User: I'm looking at a 64-residue minibinder modelled against lysine N-acyltransferase MbtK from Bacillales, and I want to learn what makes a design better on this surface.
Target sequence: MITHMKQTSYKNELADGQSVEFRPFQRREDEERLFQWMHKEHVIPYWQLNLTREAFRSHIDKAVRDTHQQLWIGLVNGIPMSYWETYDVKDDVVGRHYKYQLDDQGVHLLFGPESFLGKGLAAPLVKEMLSLIYDHSKAVKIVAEPDIRNHKMIHVFQKCGFQPVKPINLPDKIGLLMVHYREKGGEMLER
Starting binder sequence: NLRDARAKLEKGKFDIEEVLPPETVRLFRKFLKEKGIDAKKLTPQEKFQYYLEWVEEYGAELDQ

Predicted complex (target, then binder):
């Protein structure tokens, strides 16, 4: 279960020398930042959390208490720029749409600042998060279910080795169920 | 018309073009035309597979 990792910061270096860090979401430091990211035009269609402050606070209250997921902030060169959720498939609605194994994990993400869009960072960061999940869980599969209209994110997941499975009805969207499988030793990059 | 698209999905008749933004539909139709494919002759399932192919092949333009 990935939930045992929620207090650890994870750092690495991308191939181009940029630093990447994933750290637990910290409400005091990150709630206002995430609130503002949720109101950005590129985030709104897919997250729909452009709420009043009171409603957003209530959403965050629930999200931080949810023991079936972990919330992360991604940083590039020390700059907070992405928000991530890793979750246990067995306790999520997505688990109703395919035959999951008990340790399967799911992932959601958004990039906040527009200045980080279109820079080729999404696939490298997703690959780093996949490594984080696989290294700290028993997951043999990681799933994503981007909004089926979100072709940019679908492409990013395809580049990262996720395979499209099928459209699925989720409470707030039609998602494309996509699956990534744990690598078979040291040949992942050479497939 | 998300509600209608969700109902069609349950019936195996989901048409991706019914949920995409108009500009995205235009670009997708351009892709189909360039491949010599008549969109009117596609089943919903075939169209969805071409949508996935389009997203994979042209992602550099979409990822910008």
């Amino acid at each position: 279960m990935i939930t045992h990792m929620k207090q650890t910061s994870y750092k690495n270096e991308l191939a181009d020398g940029q630093s990447v860090e994933f750290r637990p979401f910290q409400r005091r430091e990150d709630e206002e930042r995430l609130f503002q990211w949720m109101h950005k035009e590129h985030v709104i269609p897919y997250w729909q959390l452009n709420l009043t402050r009171e409603a957003f606070r209530s959403h965050i209250d629930k999200a931080v208490r949810d023991t079936h997921q972990q919330l992360w902030i991604g940083l590039v060169n020390g700059i907070p720029m992405s928000y991530w959720e890793t979750y246990d498939v067995k306790d999520d609605v997505v688990g109703r749409h395919y035959k999951y194994q008990l340790d399967d994990q799911g992932v959601h993400l958004l990039f906040g600042p527009e200045s980080f869009l279109g820079k080729g960072l999404a696939a490298p960061l997703v690959k780093e998060m996949l490594s984080l999940i696989y290294d700290h869980s028993k997951a043999v599969k990681i799933v994503a279910e981007p909004d089926i209209r979100n072709h940019k994110m679908i492409h990013v997941f395809q580049k990262c080795g996720f395979q499209p499975v099928k459209p699925i009805n989720l409470p707030d969207k039609i998602g494309l169920l996509m699956v990534h499988y744990r690598e078979k030793g040291g040949e992942m990059l050479e497939r | 018309n998300l509600r209608d698209a969700r109902a069609k999905l349950e019936k195996g008749k989901f048409d991706i073009e019914e949920v995409l933004p108009p500009e995205t539909v235009r670009l997708f139709r351009k892709f189909l035309k360039e491949k010599g494919i008549d969109a009117k002759k596609l089943t919903p399932q075939e169209k969805f597979q071409y949508y996935l192919e389009w997203v994979e092949e042209y992602g550099a333009e979409l990822d910008q």
What part of the target does the binder cover?

Reply: It covers a patch with two characters. One part is greasy: I148, P164, P167, I168, I174 and L176 of the target, mostly on strands, with N169 as a polar spot and open strand backbone at L170 and K173. The other part is a helix with polar and basic residues, H151, H155 and Q158, next to R149 in a loop.

The binder meets this with two helices and a loop. From helix 1, L2 and L9 lie on the greasy strands, while R6 and E10 hydrogen-bond around N169. F14, I16, V19 and L20 follow in the loop. From helix 3, F48 and L52 cover greasy residues, Y51 reaches the backbone of I148, and V55, E56 and L62 run along the target's helix.

Both the structures and the effect of each change are computed, inferred from how confident a structure prediction model is in the interface; nothing here is measured. Whether any of these designs really binds is unknown.

User: Let's start on helix 3 of the binder. What does the mutation E56L do?

Reply: Computed binding goes down compared with the starting design. E56 rests against the target's Q158, and L56 still does, so the listed contact survives while its chemistry changes. A likely reason is polarity: glutamate is at ease beside a polar glutamine and water, and leucine is not. The best design so far keeps E56.

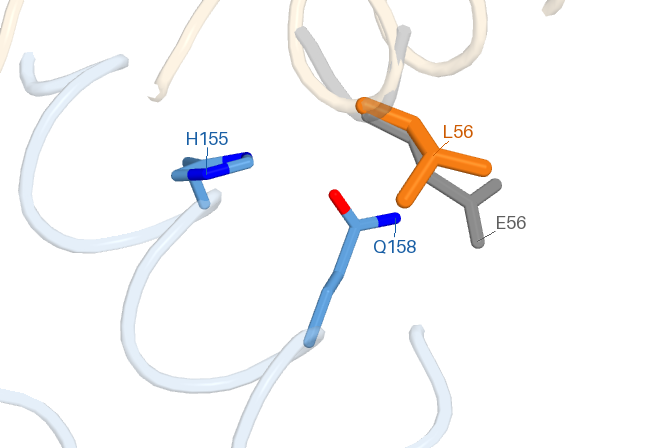
E56L, with the old side chain in gray, the new one in orange and the target's H155 and Q158 in blue. These views use one predicted model apiece and draw its polar contacts as dashes; the discussion ignores those that don't recur across predictions.

User: Now helix 1, which lies along the strands. How does the variant L9F fare?

Reply: The modelled interface deteriorates. F9 touches the same three target residues as L9 did, P167, I168 and N169, but its neighbours suffer. L2 loses its contact with I174, R6 no longer hydrogen-bonds to the backbone of K173, and F14 comes away from P167. Phenylalanine is as greasy as leucine but larger, so the extra bulk probably disturbs the side chains around it. L9 stays.

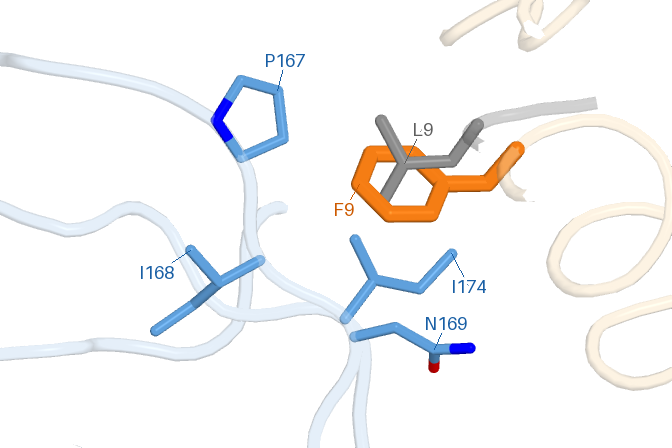
L9F, shown with the target's P167, I168, N169 and I174.

User: And L20D, in the loop after helix 1?

Reply: This one also lowers computed binding, although the contacts alone would not suggest it. L20 packs against the target's R149. D20 gives that up and hydrogen-bonds to H151 instead, while T24 and Y51 of the binder pick up contacts with H151 as well. An acid near basic residues sounds favourable, and the list of contacts grows, so the contacts do not explain the drop. L20 remains in the best design so far.

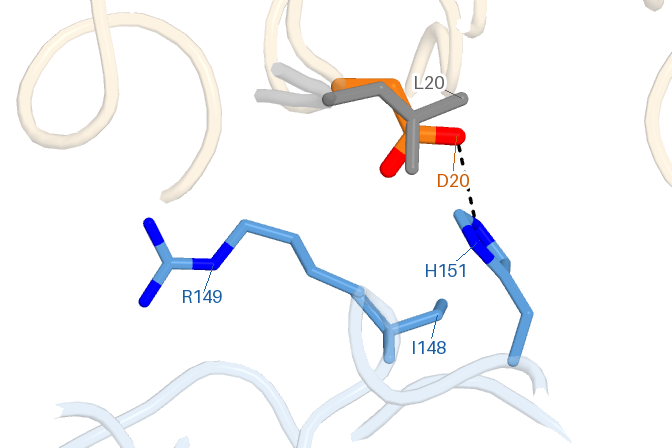
L20D, shown with the target's I148, R149 and H151.

User: Back to helix 1. What happens with R6K, one basic residue for another?

Reply: The modelled interface improves, and R6K is carried forward into the best design so far. Much stays the same: the binder's backbone at position 6 still hydrogen-bonds to N169, and the side chain still lies against N169 and I174. What shifts is the side chain's grip on the target's backbone. R6 bonds at L170 and K173; K6 bonds at L170 and P171. Lysine keeps the positive charge in a smaller head group, which may suit this stretch better, though the contacts show an exchange and not a clear gain.

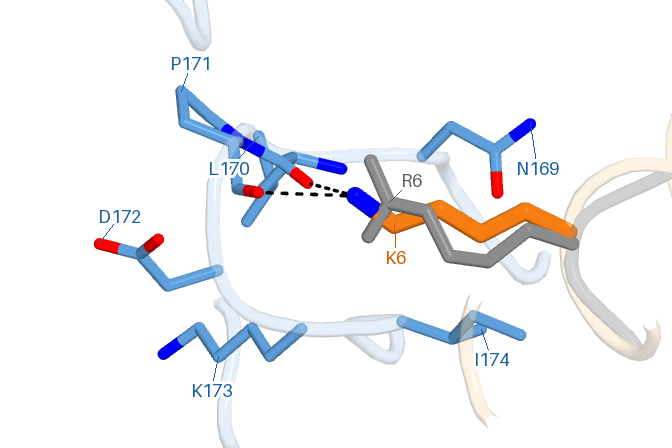
R6K, shown with the target's N169, L170, P171, D172, K173 and I174.

User: With K6 in place, what about G59T, near the end of helix 3?

Reply: Computed binding hardly moves, so the best design so far is unchanged and keeps G59. Glycine has no side chain to offer and only grazes the target's H155, whereas T59 packs against it. W54 also gains a contact with H151, but L62 loses its own contact with that same histidine. The gains and the loss may roughly cancel.

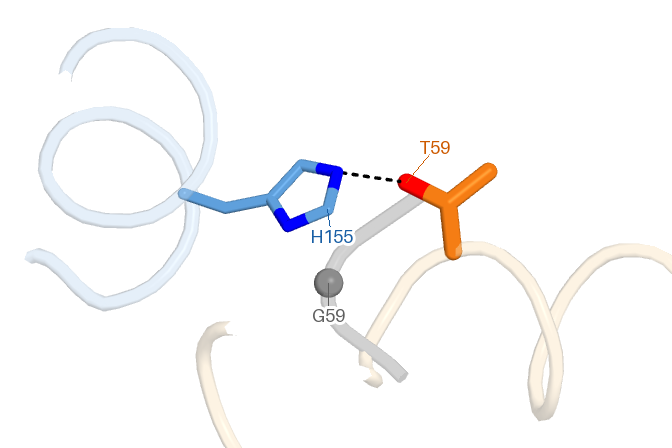
G59T, shown with the target's H155.

User: One turn earlier on that helix, how does V55M do?

Reply: Computed binding falls sharply. V55 is a busy position: its side chain touches H151, I154 and H155 of the target, and its backbone hydrogen-bonds to H155. M55 keeps H151 and I154 but loses both links to H155. E56 beside it also loses Q158, and a new contact between L52 and L176 does not make up for this in the prediction. Methionine is still greasy, so the trouble is more likely its size, as it is longer than the compact valine. V55 stays.

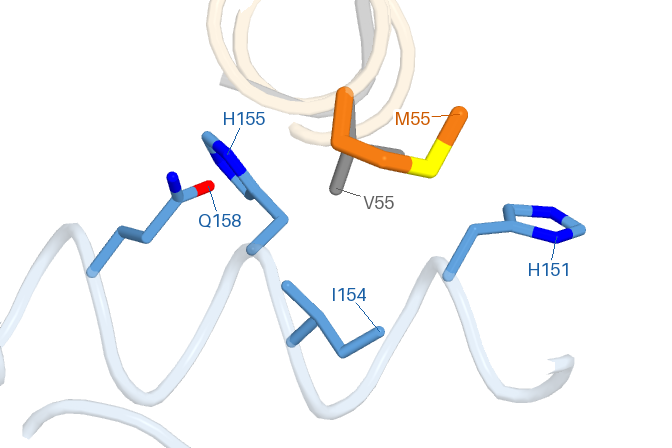
V55M, shown with the target's H151, I154, H155 and Q158.

User: Returning to position 9 on helix 1, what does L9Y give?

Reply: A large drop: the modelled interface deteriorates far below the best design so far. L9 now sits on P167 and I168, and Y9 holds only P167. The hydrogen bond from the backbone of K6 to N169 disappears too. Tyrosine is bulkier than leucine and carries a polar hydroxyl, a poor match for a greasy spot. The result agrees with L9F, where a larger ring also did worse than leucine. L9 is kept.

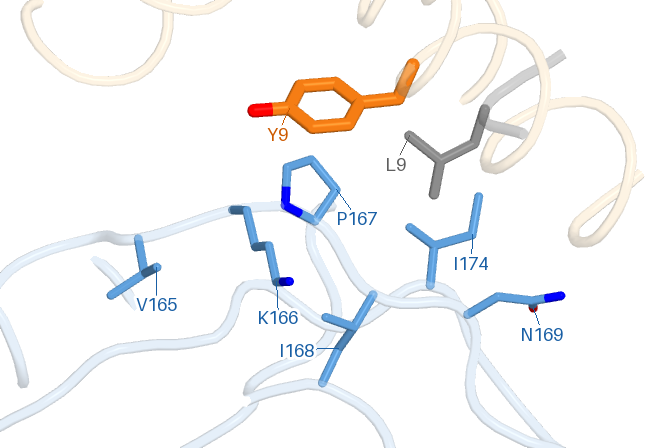
L9Y, shown with the target's V165, K166, P167, I168, N169 and I174.

User: Position 6 is lysine now. What if it becomes greasy, as in K6I?

Reply: Computed binding goes down. I6 still packs against N169 and I174, but every hydrogen bond at this position is gone: the backbone one to N169 and the side-chain ones to the backbone of L170 and P171. E10 loses its bond to N169 as well. Isoleucine has no polar group to reach the exposed strand backbone, which probably accounts for much of the loss. K6 remains.

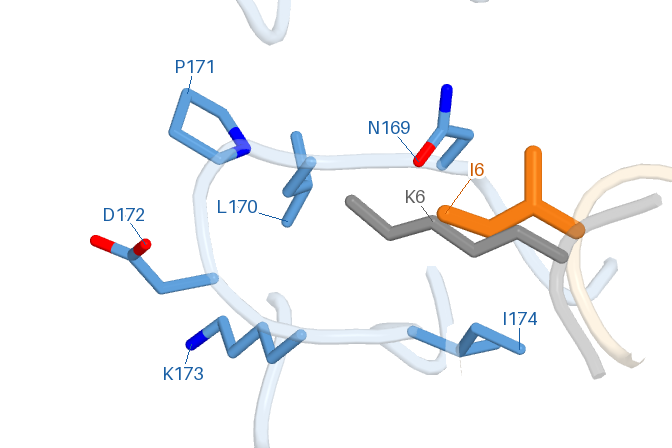
K6I, shown with the target's N169, L170, P171, D172, K173 and I174.

User: On helix 3, what is the effect of F48R?

Reply: The modelled interface deteriorates badly. F48 sits among three greasy target residues, I148, P167 and L176. With R48, the model can no longer place the binder on the target with confidence, so there are no new contacts worth reading. The likely reason is simple: a positive charge is costly to bury where an aromatic ring was surrounded by greasy side chains. The best design so far keeps F48.

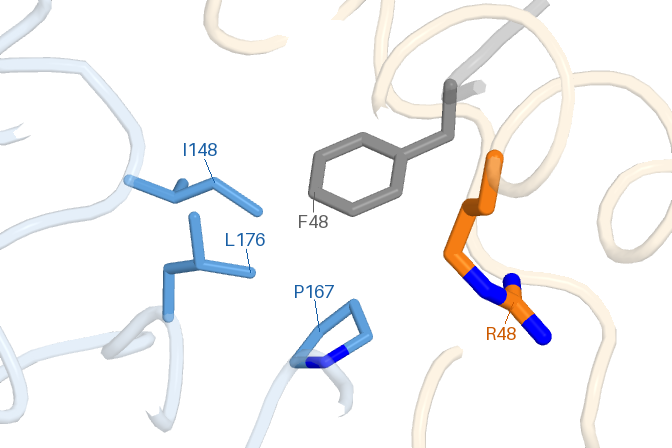
F48R, shown with the target's I148, P167 and L176.

User: F14 in the loop is aromatic too. How does F14W compare?

Reply: It compares unfavourably, with computed binding going down. F14 packs on I148 and I174. W14 keeps I148, trades I174 for P167, and leaves L9 to make a contact with I174. The number of contacts is therefore much the same, and the surroundings are still greasy. Tryptophan's larger ring system may simply fit less well here, but the contacts do not settle it. F14 stays.

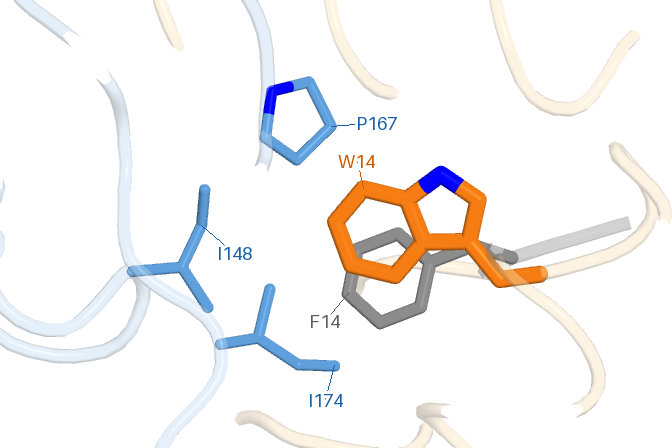
F14W, shown with the target's I148, P167 and I174.

User: Next to the greasy part of helix 3, what does Y51K do?

Reply: Computed binding drops steeply. The side chain of Y51 hydrogen-bonds to the backbone of I148. K51 gives up that link and turns to H151, which it both touches and hydrogen-bonds. That exchange looks fair on paper, yet the prediction is much poorer. One plausible reason is charge, since lysine brings a positive group next to a histidine that can itself become positive, with R149 close by in the sequence. Y51 is retained.

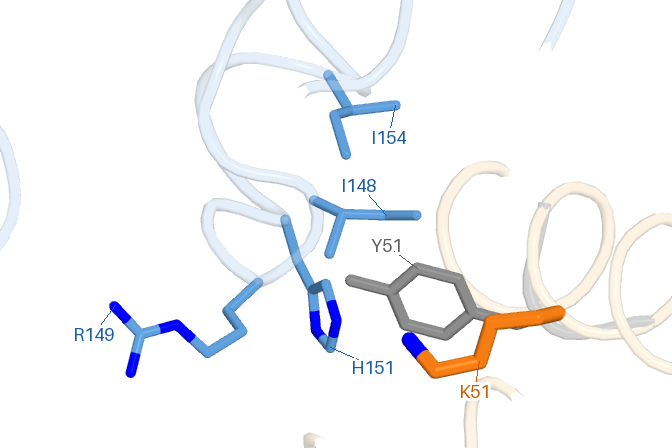
Y51K, shown with the target's I148, R149, H151 and I154.

User: Position 56 again, this time as proline. What is the outcome for E56P?

Reply: The modelled interface deteriorates greatly. In the best design so far, E56 touches Q158 and its backbone hydrogen-bonds to H155 and Q158. P56 only skims those two residues, and the backbone bond from V55 to H155 goes as well. Y58 gains a contact with H151, which is small compensation. Proline fits poorly inside a helix, so it probably disturbs this segment as well as removing the glutamate. E56 stays.

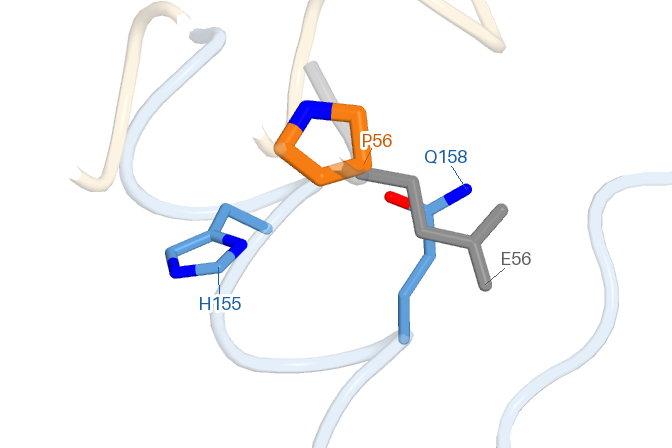
E56P, shown with the target's H155 and Q158.

User: Near the binder's C-terminus, what does L62Q change?

Reply: The modelled interface improves greatly, and L62Q joins R6K in the best design so far. L62 packs on H151, while Q62 has no lasting contact with the target, so the benefit does not come from a new touch at position 62. The neighbours rearrange: W54 and Y58 now pack on H151, and the backbone of G59 hydrogen-bonds to H155. In return, V19 loses R149, V55 loses its backbone bond to H155, and E56 loses Q158. A polar glutamine may suit this exposed end better than a greasy leucine, but the contacts do not fully explain so large a gain.

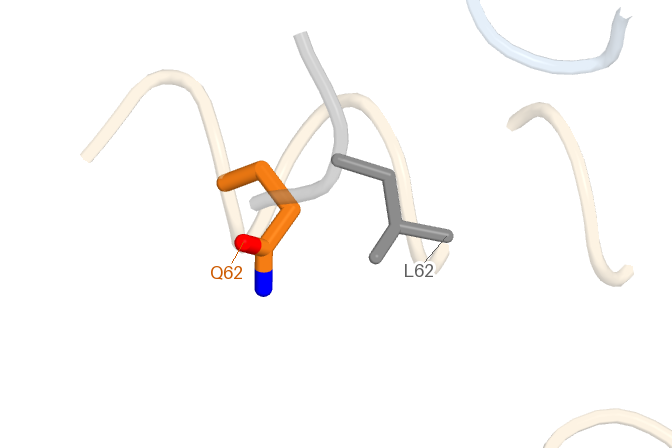
L62Q, with the old binder laid onto the new pose and no target residue close enough to be drawn.

User: On helix 1, what about shortening the acid with E10D?

Reply: Computed binding stays about level, so E10 is kept. E10 hydrogen-bonds to the target's N169, and D10 does the same. Both side chains are negatively charged and differ only in length, which fits with the prediction barely noticing the swap.

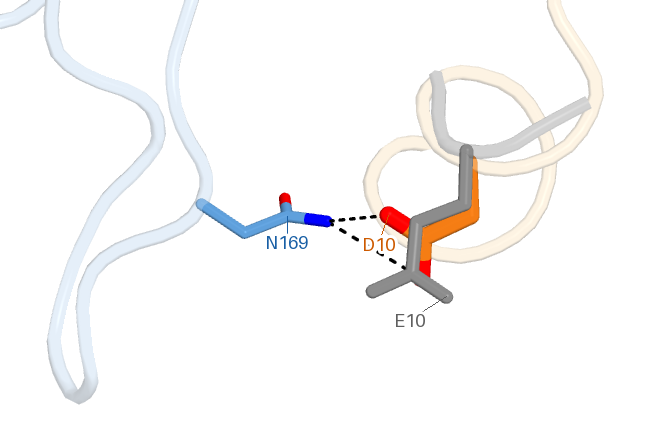
E10D, shown with the target's N169.

User: And if the acid is removed altogether, as in E10I?

Reply: Computed binding goes down. I10 merely brushes N169 where E10 hydrogen-bonds to it, and the backbone bond from K6 to N169 is lost too. Two contacts appear elsewhere, V19 with R149 and D63 with K159, but they do not rescue the prediction. Isoleucine cannot hydrogen-bond through its side chain, which likely matters beside a polar asparagine. The best design so far keeps E10.

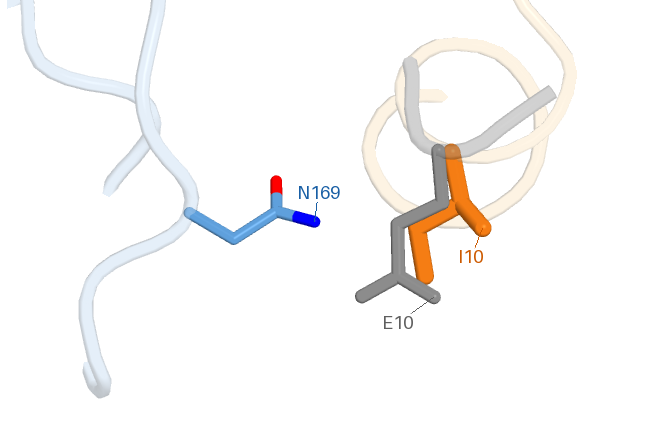
E10I, shown with the target's N169.

User: Which sequence comes out on top, and what does this target want from a binder?

Reply: The overall best is the starting design with R6K/L62Q, and its computed binding is far above the start.
Final binder sequence: NLRDAKAKLEKGKFDIEEVLPPETVRLFRKFLKEKGIDAKKLTPQEKFQYYLEWVEEYGAEQDQ

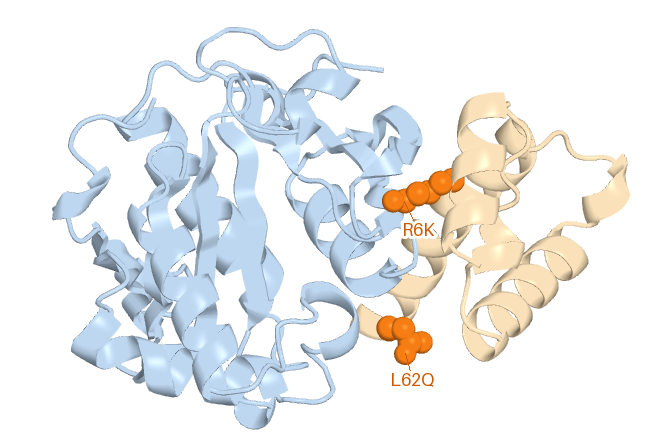
The whole final complex, with the target in pale blue, the binder in pale orange and the changed side chains, K6 and Q62, as orange spheres.

Reply: The predictions favor matching each part of the surface with its own chemistry.

On the greasy part, they favor leucine at position 9, where both larger aromatics do worse, and phenylalanine at 14 and 48. Tryptophan loses ground at 14, and arginine at 48 is very damaging. L2, I16 and L52 also pack here but were never varied, so their importance is untested.

Around N169 and the strand backbone, the predictions favor polar side chains that can hydrogen-bond: lysine at 6, ahead of arginine and isoleucine, and an acid at 10, where glutamate and aspartate are about equal.

Along the target's helix, they favor a compact valine at 55, tyrosine at 51 and glutamate at 56, where neither leucine nor proline holds up. Leucine is preferred to aspartate at 20, for reasons the contacts leave open. Position 59 accepts glycine or threonine, though threonine was tried only before L62Q. At 62, polar glutamine is strongly preferred to leucine, even without touching the target.

What to avoid, then, is charge in the greasy pocket, extra bulk at tightly packed positions, proline within helix 3, and greasy side chains where a polar one is hydrogen-bonding. Counting contacts is also a weak guide: L20D gains some and does worse, while L62Q gives up its own and does far better.